# Side-chain recognition between a helical minibinder and a Mycoplasmatota beta-D-galactosidase

Target sequence: MIFDKFTNMHKYKNISKEIETAYKWLKENDIKTFENGKHHITDKIWLLKKEVRPTDLKDLVCEMHYETIDIHLFSGVDELVVFAPQIDLSAKDIIKEYDKQSDTVLFKIKNKETVMNLTEDSFMLFMPFETHCPGINPNMEVITKYIIKIKVS

Starting binder sequence: SKEEEIIANVTVQMRPIIEAHKTPDSDIDWVYHMVLIKIVKLAGAGLTEKEVYAKAAKAVYEIAAEDRAYQKKDKARDKKGRQ

Predicted starting complex, target first:
Amino acid sequence: MIFDKFTNMHKYKNISKEIETAYKWLKENDIKTFENGKHHITDKIWLLKKEVRPTDLKDLVCEMHYETIDIHLFSGVDELVVFAPQIDLSAKDIIKEYDKQSDTVLFKIKNKETVMNLTEDSFMLFMPFETHCPGINPNMEVITKYIIKIKVS
Amino acid sequence: SKEEEIIANVTVQMRPIIEAHKTPDSDIDWVYHMVLIKIVKLAGAGLTEKEVYAKAAKAVYEIAAEDRAYQKKDKARDKKGRQ
């Protein structure tokens, strides 16, 4: 995973060229003005803008993607995100089985190893198979999520 | 633990019920999350697996209805905000 200032995103192009493409696109587009939904950038890159009902640090539901990189951007308010190192999924921990259309599996974790604060000047990048629990804010009824997705194949 | 086993078993059993309520507009991940919270509370209250199942199945209807109402309200707000 990467947690860094937004202006440093260009430094990670050697991980994926699409990271630099996404960074340049983000500098040229005001995503706050976009409608909710999926927005095409390239054949491998899209933006998801969605309103979510946030959760708290209790009873965490986490996600993992198999075929995409996630870049989580500032939601307009501070958001806590839990990161756990890649774990072996047990069938008993799976809440929602892997769905190929969303490229997502939902599961619960017992340990909160790392809690990070996603702020205005920062981004969080999660590689495929990296466990993350985003959207944690106990004080808001709704937050708007902005996520760049990069297909890794 | 017995409580952990009840939570795991009922969570699996709720999947087809949750999917039966899915619409194109559903925040299905949120529905799964809220159902899990309910199952954890019920199992933590010392209910049997059968009792947790029955109450969780009823809660799926209520949570899915709450999501549909939320999504309908959210669509109305998006249209208004674009004008």

## The site

The target was a beta-D-galactosidase from Mycoplasmatota, or possibly one domain of it, and the binder was a helical miniprotein of 83 residues. All structures and outcomes described here were predicted by a model, and none was measured in an experiment.

The site consisted largely of loops. In the starting complex, the binder's first helix lay along the target segment from Lys92 to Glu97. Its second helix crossed target Ile95 and Lys96 and reached Val61, Leu106 and Lys108. Its third helix faced target Glu35, Glu51 and Arg53.

Each round compared an edited binder with the baseline, meaning the best design up to that point. All edits were made in the binder.

## Target Arg53 and the loop around Val61

Round 1 tested Asp27Phe, in the loop before the second helix, and the modelled interface deteriorated sharply. Binder Asp27 had formed a salt bridge with target Arg53, whereas the phenylalanine variant could not be placed reliably on the target. An aromatic ring can stack against arginine, but here it apparently could not substitute for a negative charge.

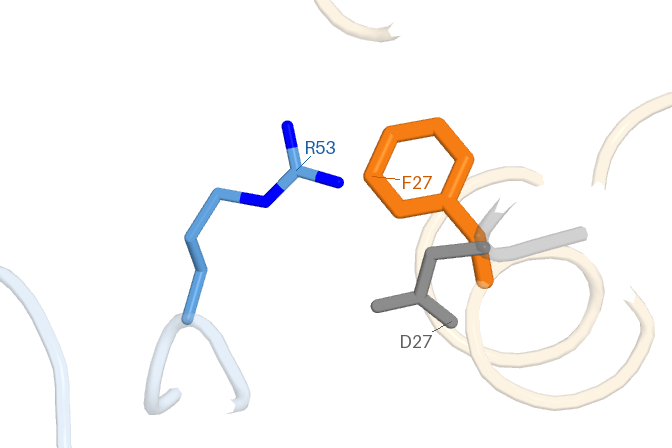
Asp27Phe laid onto the earlier design's pose beside target Arg53, with the old side chain in gray, the new one in orange and the target residue in blue. Throughout, dashed lines are the polar contacts of just the one model drawn; only those that persist from model to model count as bonds in the text.

In round 2, His33Lys in the second helix was predicted to stabilize the complex, and it entered the baseline. The histidine had rested against target Thr55 and Val61 and hydrogen-bonded to the backbone of Asp59. Lysine kept only the Val61 contact. Elsewhere, binder Ile37 settled against target Asp59, while binder Asp78 lost a hydrogen bond to target Asn36. A flexible chain may have let the helix seat better than a rigid ring did, although the contacts alone did not explain the gain.

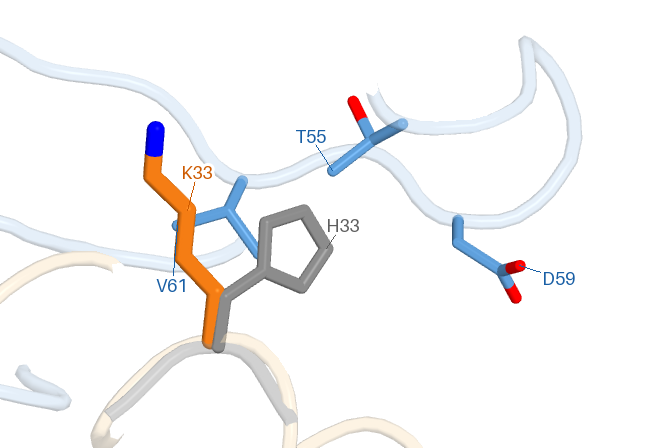
His33Lys with target Thr55, Asp59 and Val61.

## The segment from Lys92 to Lys96

Round 3 introduced Tyr32Trp in the second helix, an edit predicted to be severely damaging. Binder Tyr32 had lain against target Ile95 and Lys96, whose hydrocarbon portions offer a suitable surface for a flat ring. With tryptophan, no dependable arrangement of the complex emerged. Aromatic character was evidently insufficient, and the broader indole may have been a poor fit.

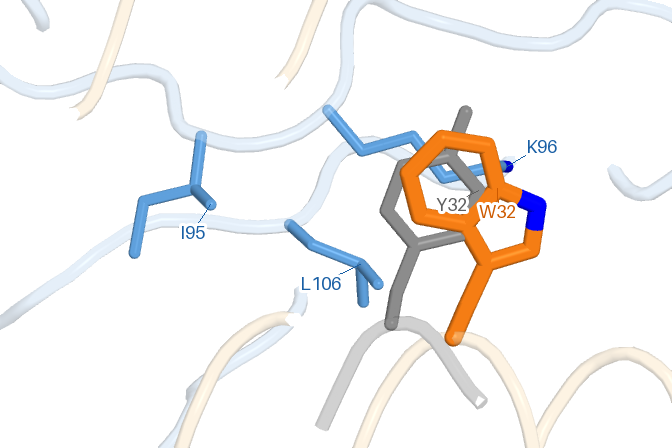
Tyr32Trp with target Ile95, Lys96 and Leu106.

Tyr32Ile, in round 4, was predicted to destabilize the complex greatly. The tyrosine's packing against target Ile95 and Lys96 gave way to an uncertain placement of the whole binder. Since neither a larger ring nor a smaller aliphatic group served, the position seemed to depend on tyrosine's particular shape, or possibly its hydroxyl, more than on hydrophobicity.

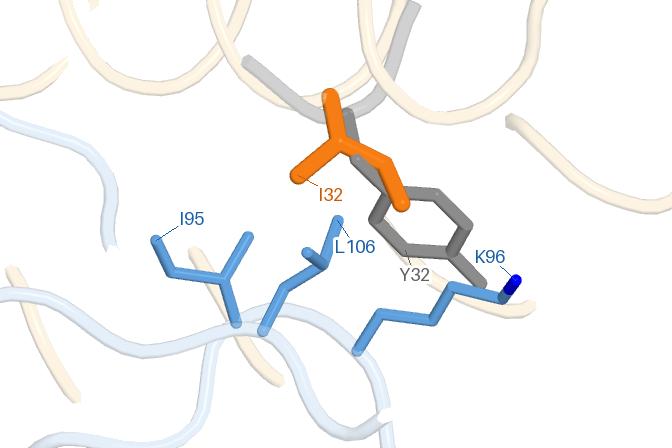
Tyr32Ile laid onto the earlier design's pose, with target Ile95, Lys96 and Leu106.

Round 5 made the edit Ala8Leu in the first helix, and the modelled interface deteriorated badly. The alanine's methyl group had touched target Lys92, but the leucine variant had no trustworthy bound structure. Leucine's branched shape may have been awkward at this spot, though no specific clash could be identified.

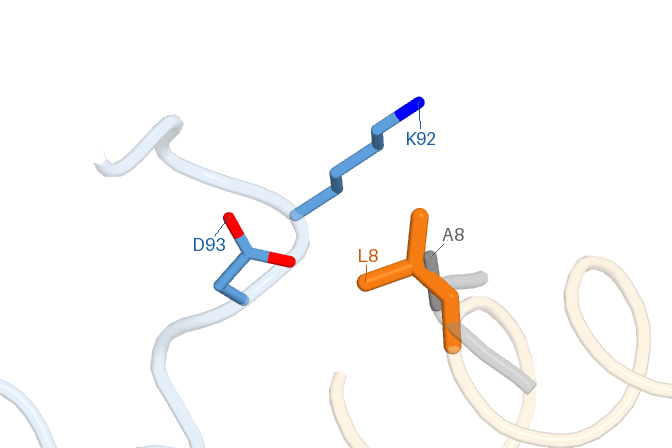
Ala8Leu with target Lys92 and Asp93.

In round 6, Asp29Phe near the start of the second helix was predicted to be highly damaging. Binder Asp29 had paired with the charge of target Lys96 while lying against Leu106. Phenylalanine might in principle have suited the leucine, but it could not preserve the salt bridge, and the binder's position became uncertain. This suggested that the charge pair mattered more than added nonpolar surface.

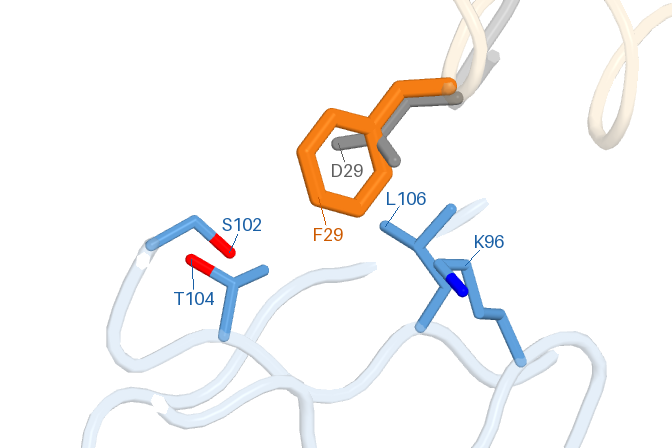
Asp29Phe with target Lys96, Ser102, Thr104 and Leu106.

## The strands bearing Glu51 and Leu106

Round 7 tested Tyr70Gln in the third helix, which was predicted to destabilize the complex severely. In the baseline, the tyrosine had covered target Arg53 and Val142. The glutamine variant yielded no convincing docked arrangement. Glutamine can form hydrogen bonds, but it lacks the broad aromatic face that probably let tyrosine accommodate both an arginine and a valine.

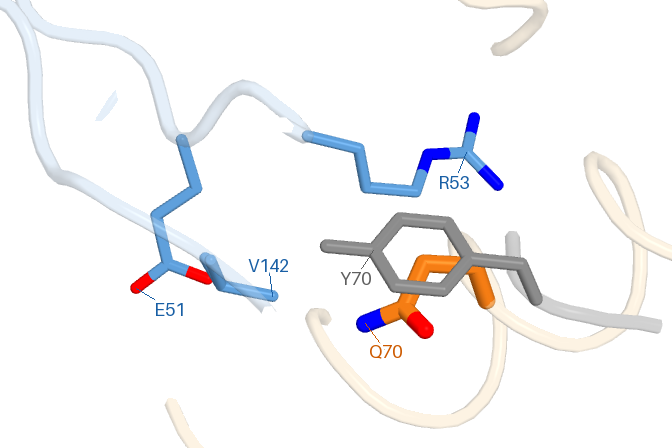
Tyr70Gln with target Glu51, Arg53 and Val142.

With Asp29Trp in the second helix, round 8 saw the modelled interface deteriorate steeply. The aspartate's salt bridge to target Lys96 was no longer possible, and the prediction was too uncertain to show whether tryptophan took over the contact with Leu106. Both aromatic replacements had now fared alike, consistent with a need for negative charge, a compact side chain, or both.

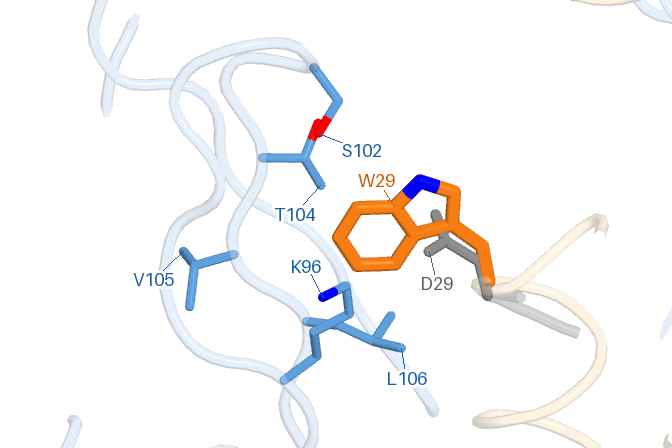
Asp29Trp with target Lys96, Ser102, Thr104, Val105 and Leu106.

Round 9 reversed a charge in the third helix with Asp74Lys. The edit was predicted to be advantageous and joined His33Lys in the baseline. Binder Asp74 had sat near the like-charged target Glu51 in the starting design and had no consistent partner after round 2. The lysine lay against Glu51, and binder Tyr70 gained a hydrogen bond to the same glutamate. Better charge complementarity was a plausible cause, even though the lysine formed no salt bridge and the binder's acidic Asp78 came close to Glu51.

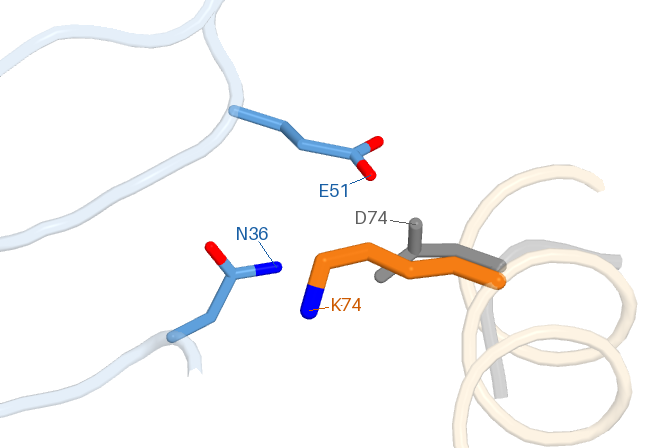
Asp74Lys with target Asn36 and Glu51.

## Target Ile95 and the charged flanks of the site

Round 10 applied Tyr32Ile to the updated baseline, and it was again predicted to be severely damaging. Without the ring that had rested on target Ile95 and Lys96, the binder once more lacked a well-defined position. The gain on the third helix apparently could not offset this loss on the second.

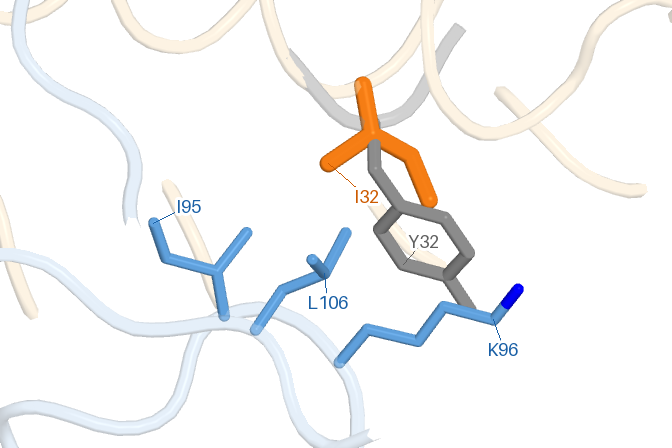
Tyr32Ile with target Ile95, Lys96 and Leu106.

Glu4Arg, near the start of the first helix, was predicted in round 11 to destabilize the complex. In this baseline, binder Glu4 had formed a salt bridge with target Lys110. Arginine still touched the lysine, but it brought positive charges together. Exchanging attraction for repulsion probably cost more than the packing returned.

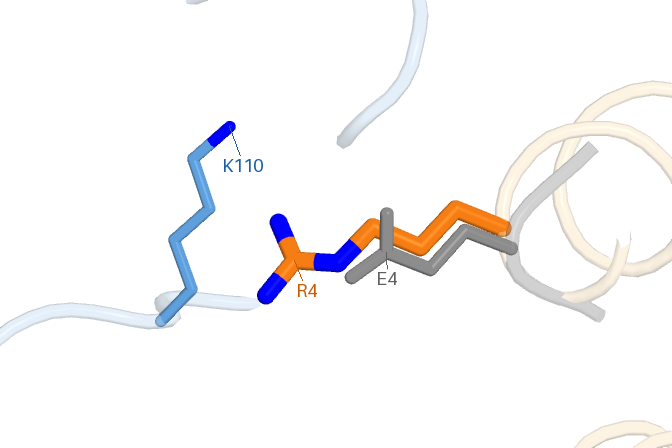
Glu4Arg with target Lys110.

Round 12 shortened a third-helix side chain with Asp67Ala, and the modelled interface deteriorated greatly. The aspartate had formed a salt bridge with target Arg53, whereas alanine found no lasting contact. Binder Asp27 also lost its bridge to Arg53. Farther away, binder Arg15 gave up its hydrogen bond to the target Ile95 backbone and its packing against Glu97, instead bonding to the Ala91 backbone and leaning on Ile94. Asp67 thus seemed to help set the alignment of the whole binder.

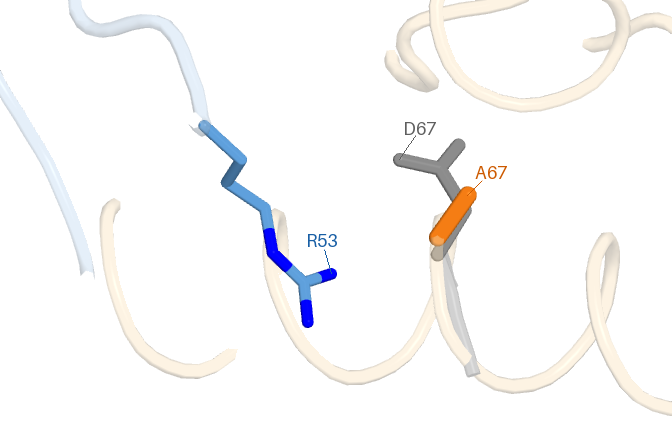
Asp67Ala with target Arg53.

In round 13, Arg15Val in the first helix was predicted to be damaging. The arginine had donated hydrogen bonds to the backbone of target Ile94 and Ile95, and had met Glu97 through both packing and a salt bridge. Valine made no persistent contact. Its short, nonpolar side chain presumably had neither the reach nor the chemistry to engage this loop.

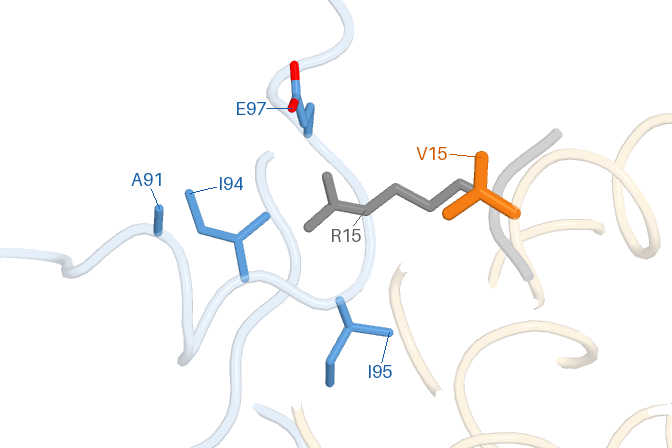
Arg15Val with target Ala91, Ile94, Ile95 and Glu97.

Round 14 examined Asp67Leu, which was predicted to destabilize the complex profoundly. The salt bridge to target Arg53 was removed, and the binder could not be positioned with any certainty. Leucine branches much as aspartate does but carries no charge. Taken with the alanine result, this pointed to the carboxylate as the important feature.

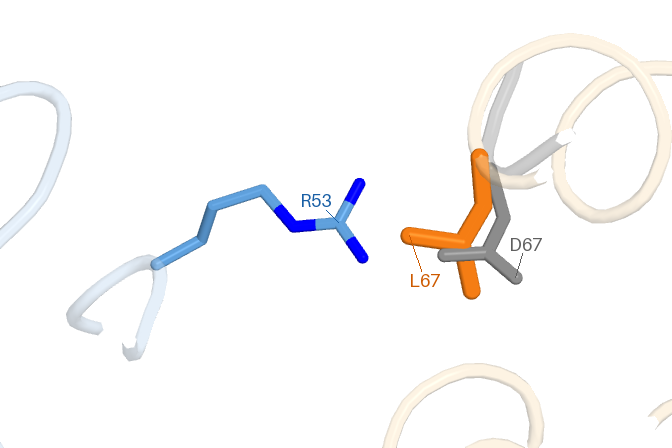
Asp67Leu laid onto the earlier design's pose beside target Arg53.

## The surfaces at Val61, Asp59 and Lys92

Round 15 introduced Leu36Tyr in the second helix. The modelled interface improved greatly, and the edit was carried into the baseline. Leucine had contacted target Ile95 and Lys108, and tyrosine kept both while extending to Val61. Binder Lys33 also gained a contact with target Leu106. The longer, flatter side chain probably filled the space between the Val61 and Ile95 loops more completely, making the packing more continuous.

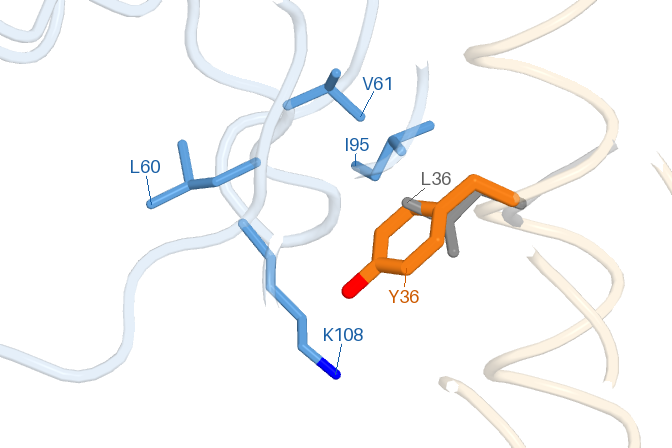
Leu36Tyr with target Leu60, Val61, Ile95 and Lys108.

The neighboring edit Ile37Glu, in round 16, was predicted to be damaging. Isoleucine had rested against target Asp59, whereas glutamate placed its negative charge near target Asp56. Contacts between binder Ala8 and target Lys92, and between binder Lys33 and target Leu106, also disappeared. Repulsion from the acidic loop may have shifted the binder enough to loosen packing elsewhere.

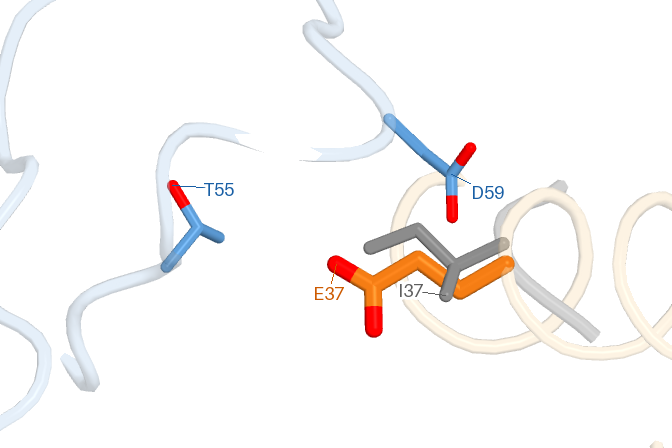
Ile37Glu with target Thr55 and Asp59.

In round 17, Ala8Tyr in the first helix was predicted to be tolerated, with essentially no gain or loss, and the baseline kept alanine. Tyrosine lay against target Lys92 as alanine had, while binder Arg15 lost its packing against target Glu97. Because tyrosine is larger than leucine, size alone could not account for the Ala8Leu result. Shape may have mattered, but the contacts left the difference unexplained.

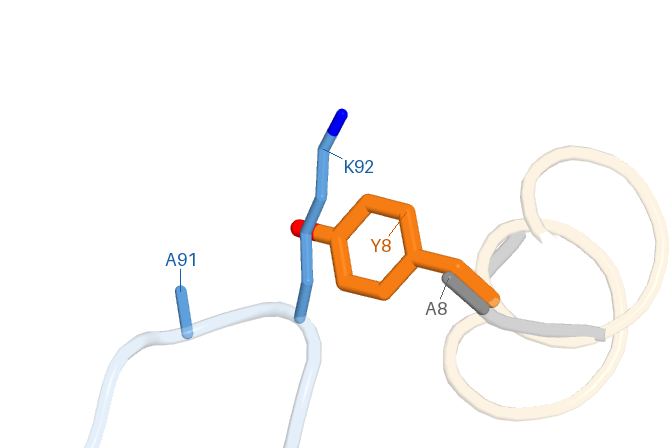
Ala8Tyr with target Ala91 and Lys92.

## The interface as a whole

The best design combined His33Lys, Asp74Lys and Leu36Tyr, and its modelled interface was much improved over the start and predicted with confidence.

Final binder sequence: SKEEEIIANVTVQMRPIIEAHKTPDSDIDWVYKMVYIKIVKLAGAGLTEKEVYAKAAKAVYEIAAEDRAYQKKKKARDKKGRQ

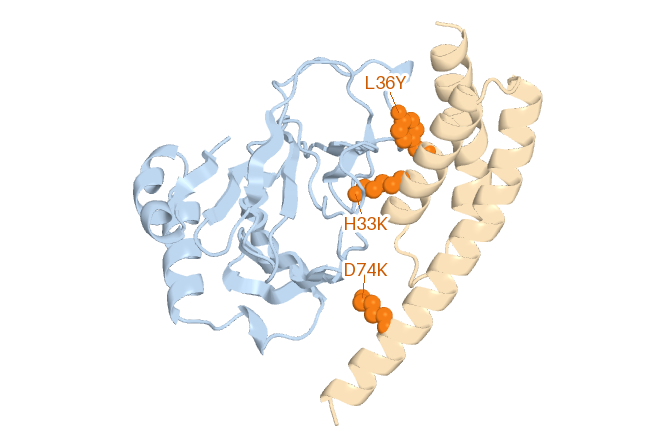
The whole final complex, with the target in pale blue, the binder in pale orange and the side chains that differ from the start as orange spheres.

At the center of the site, the predictions favored tyrosine at binder positions 32 and 36, the former over target Ile95 and Lys96 and the latter spanning Val61, Ile95 and Lys108. Beside them, they preferred lysine to histidine at position 33, against target Val61 and Leu106, and uncharged isoleucine to glutamate at position 37.

Around that center, they favored complementary charges. Target Arg53 was best served by binder Asp27 and Asp67 together with the ring of Tyr70, and target Lys96 by binder Asp29. Long, basic side chains suited the target's glutamates, with binder Arg15 engaging Glu97 and the nearby backbone, and binder Lys74 lying against Glu51.

The predictions disfavored exchanging salt-bridging residues for hydrophobic ones, and placing like charges near target Lys110 or Asp56. They also argued against tryptophan or isoleucine at binder position 32, glutamine at position 70, and leucine at position 8, where alanine and tyrosine served about equally well.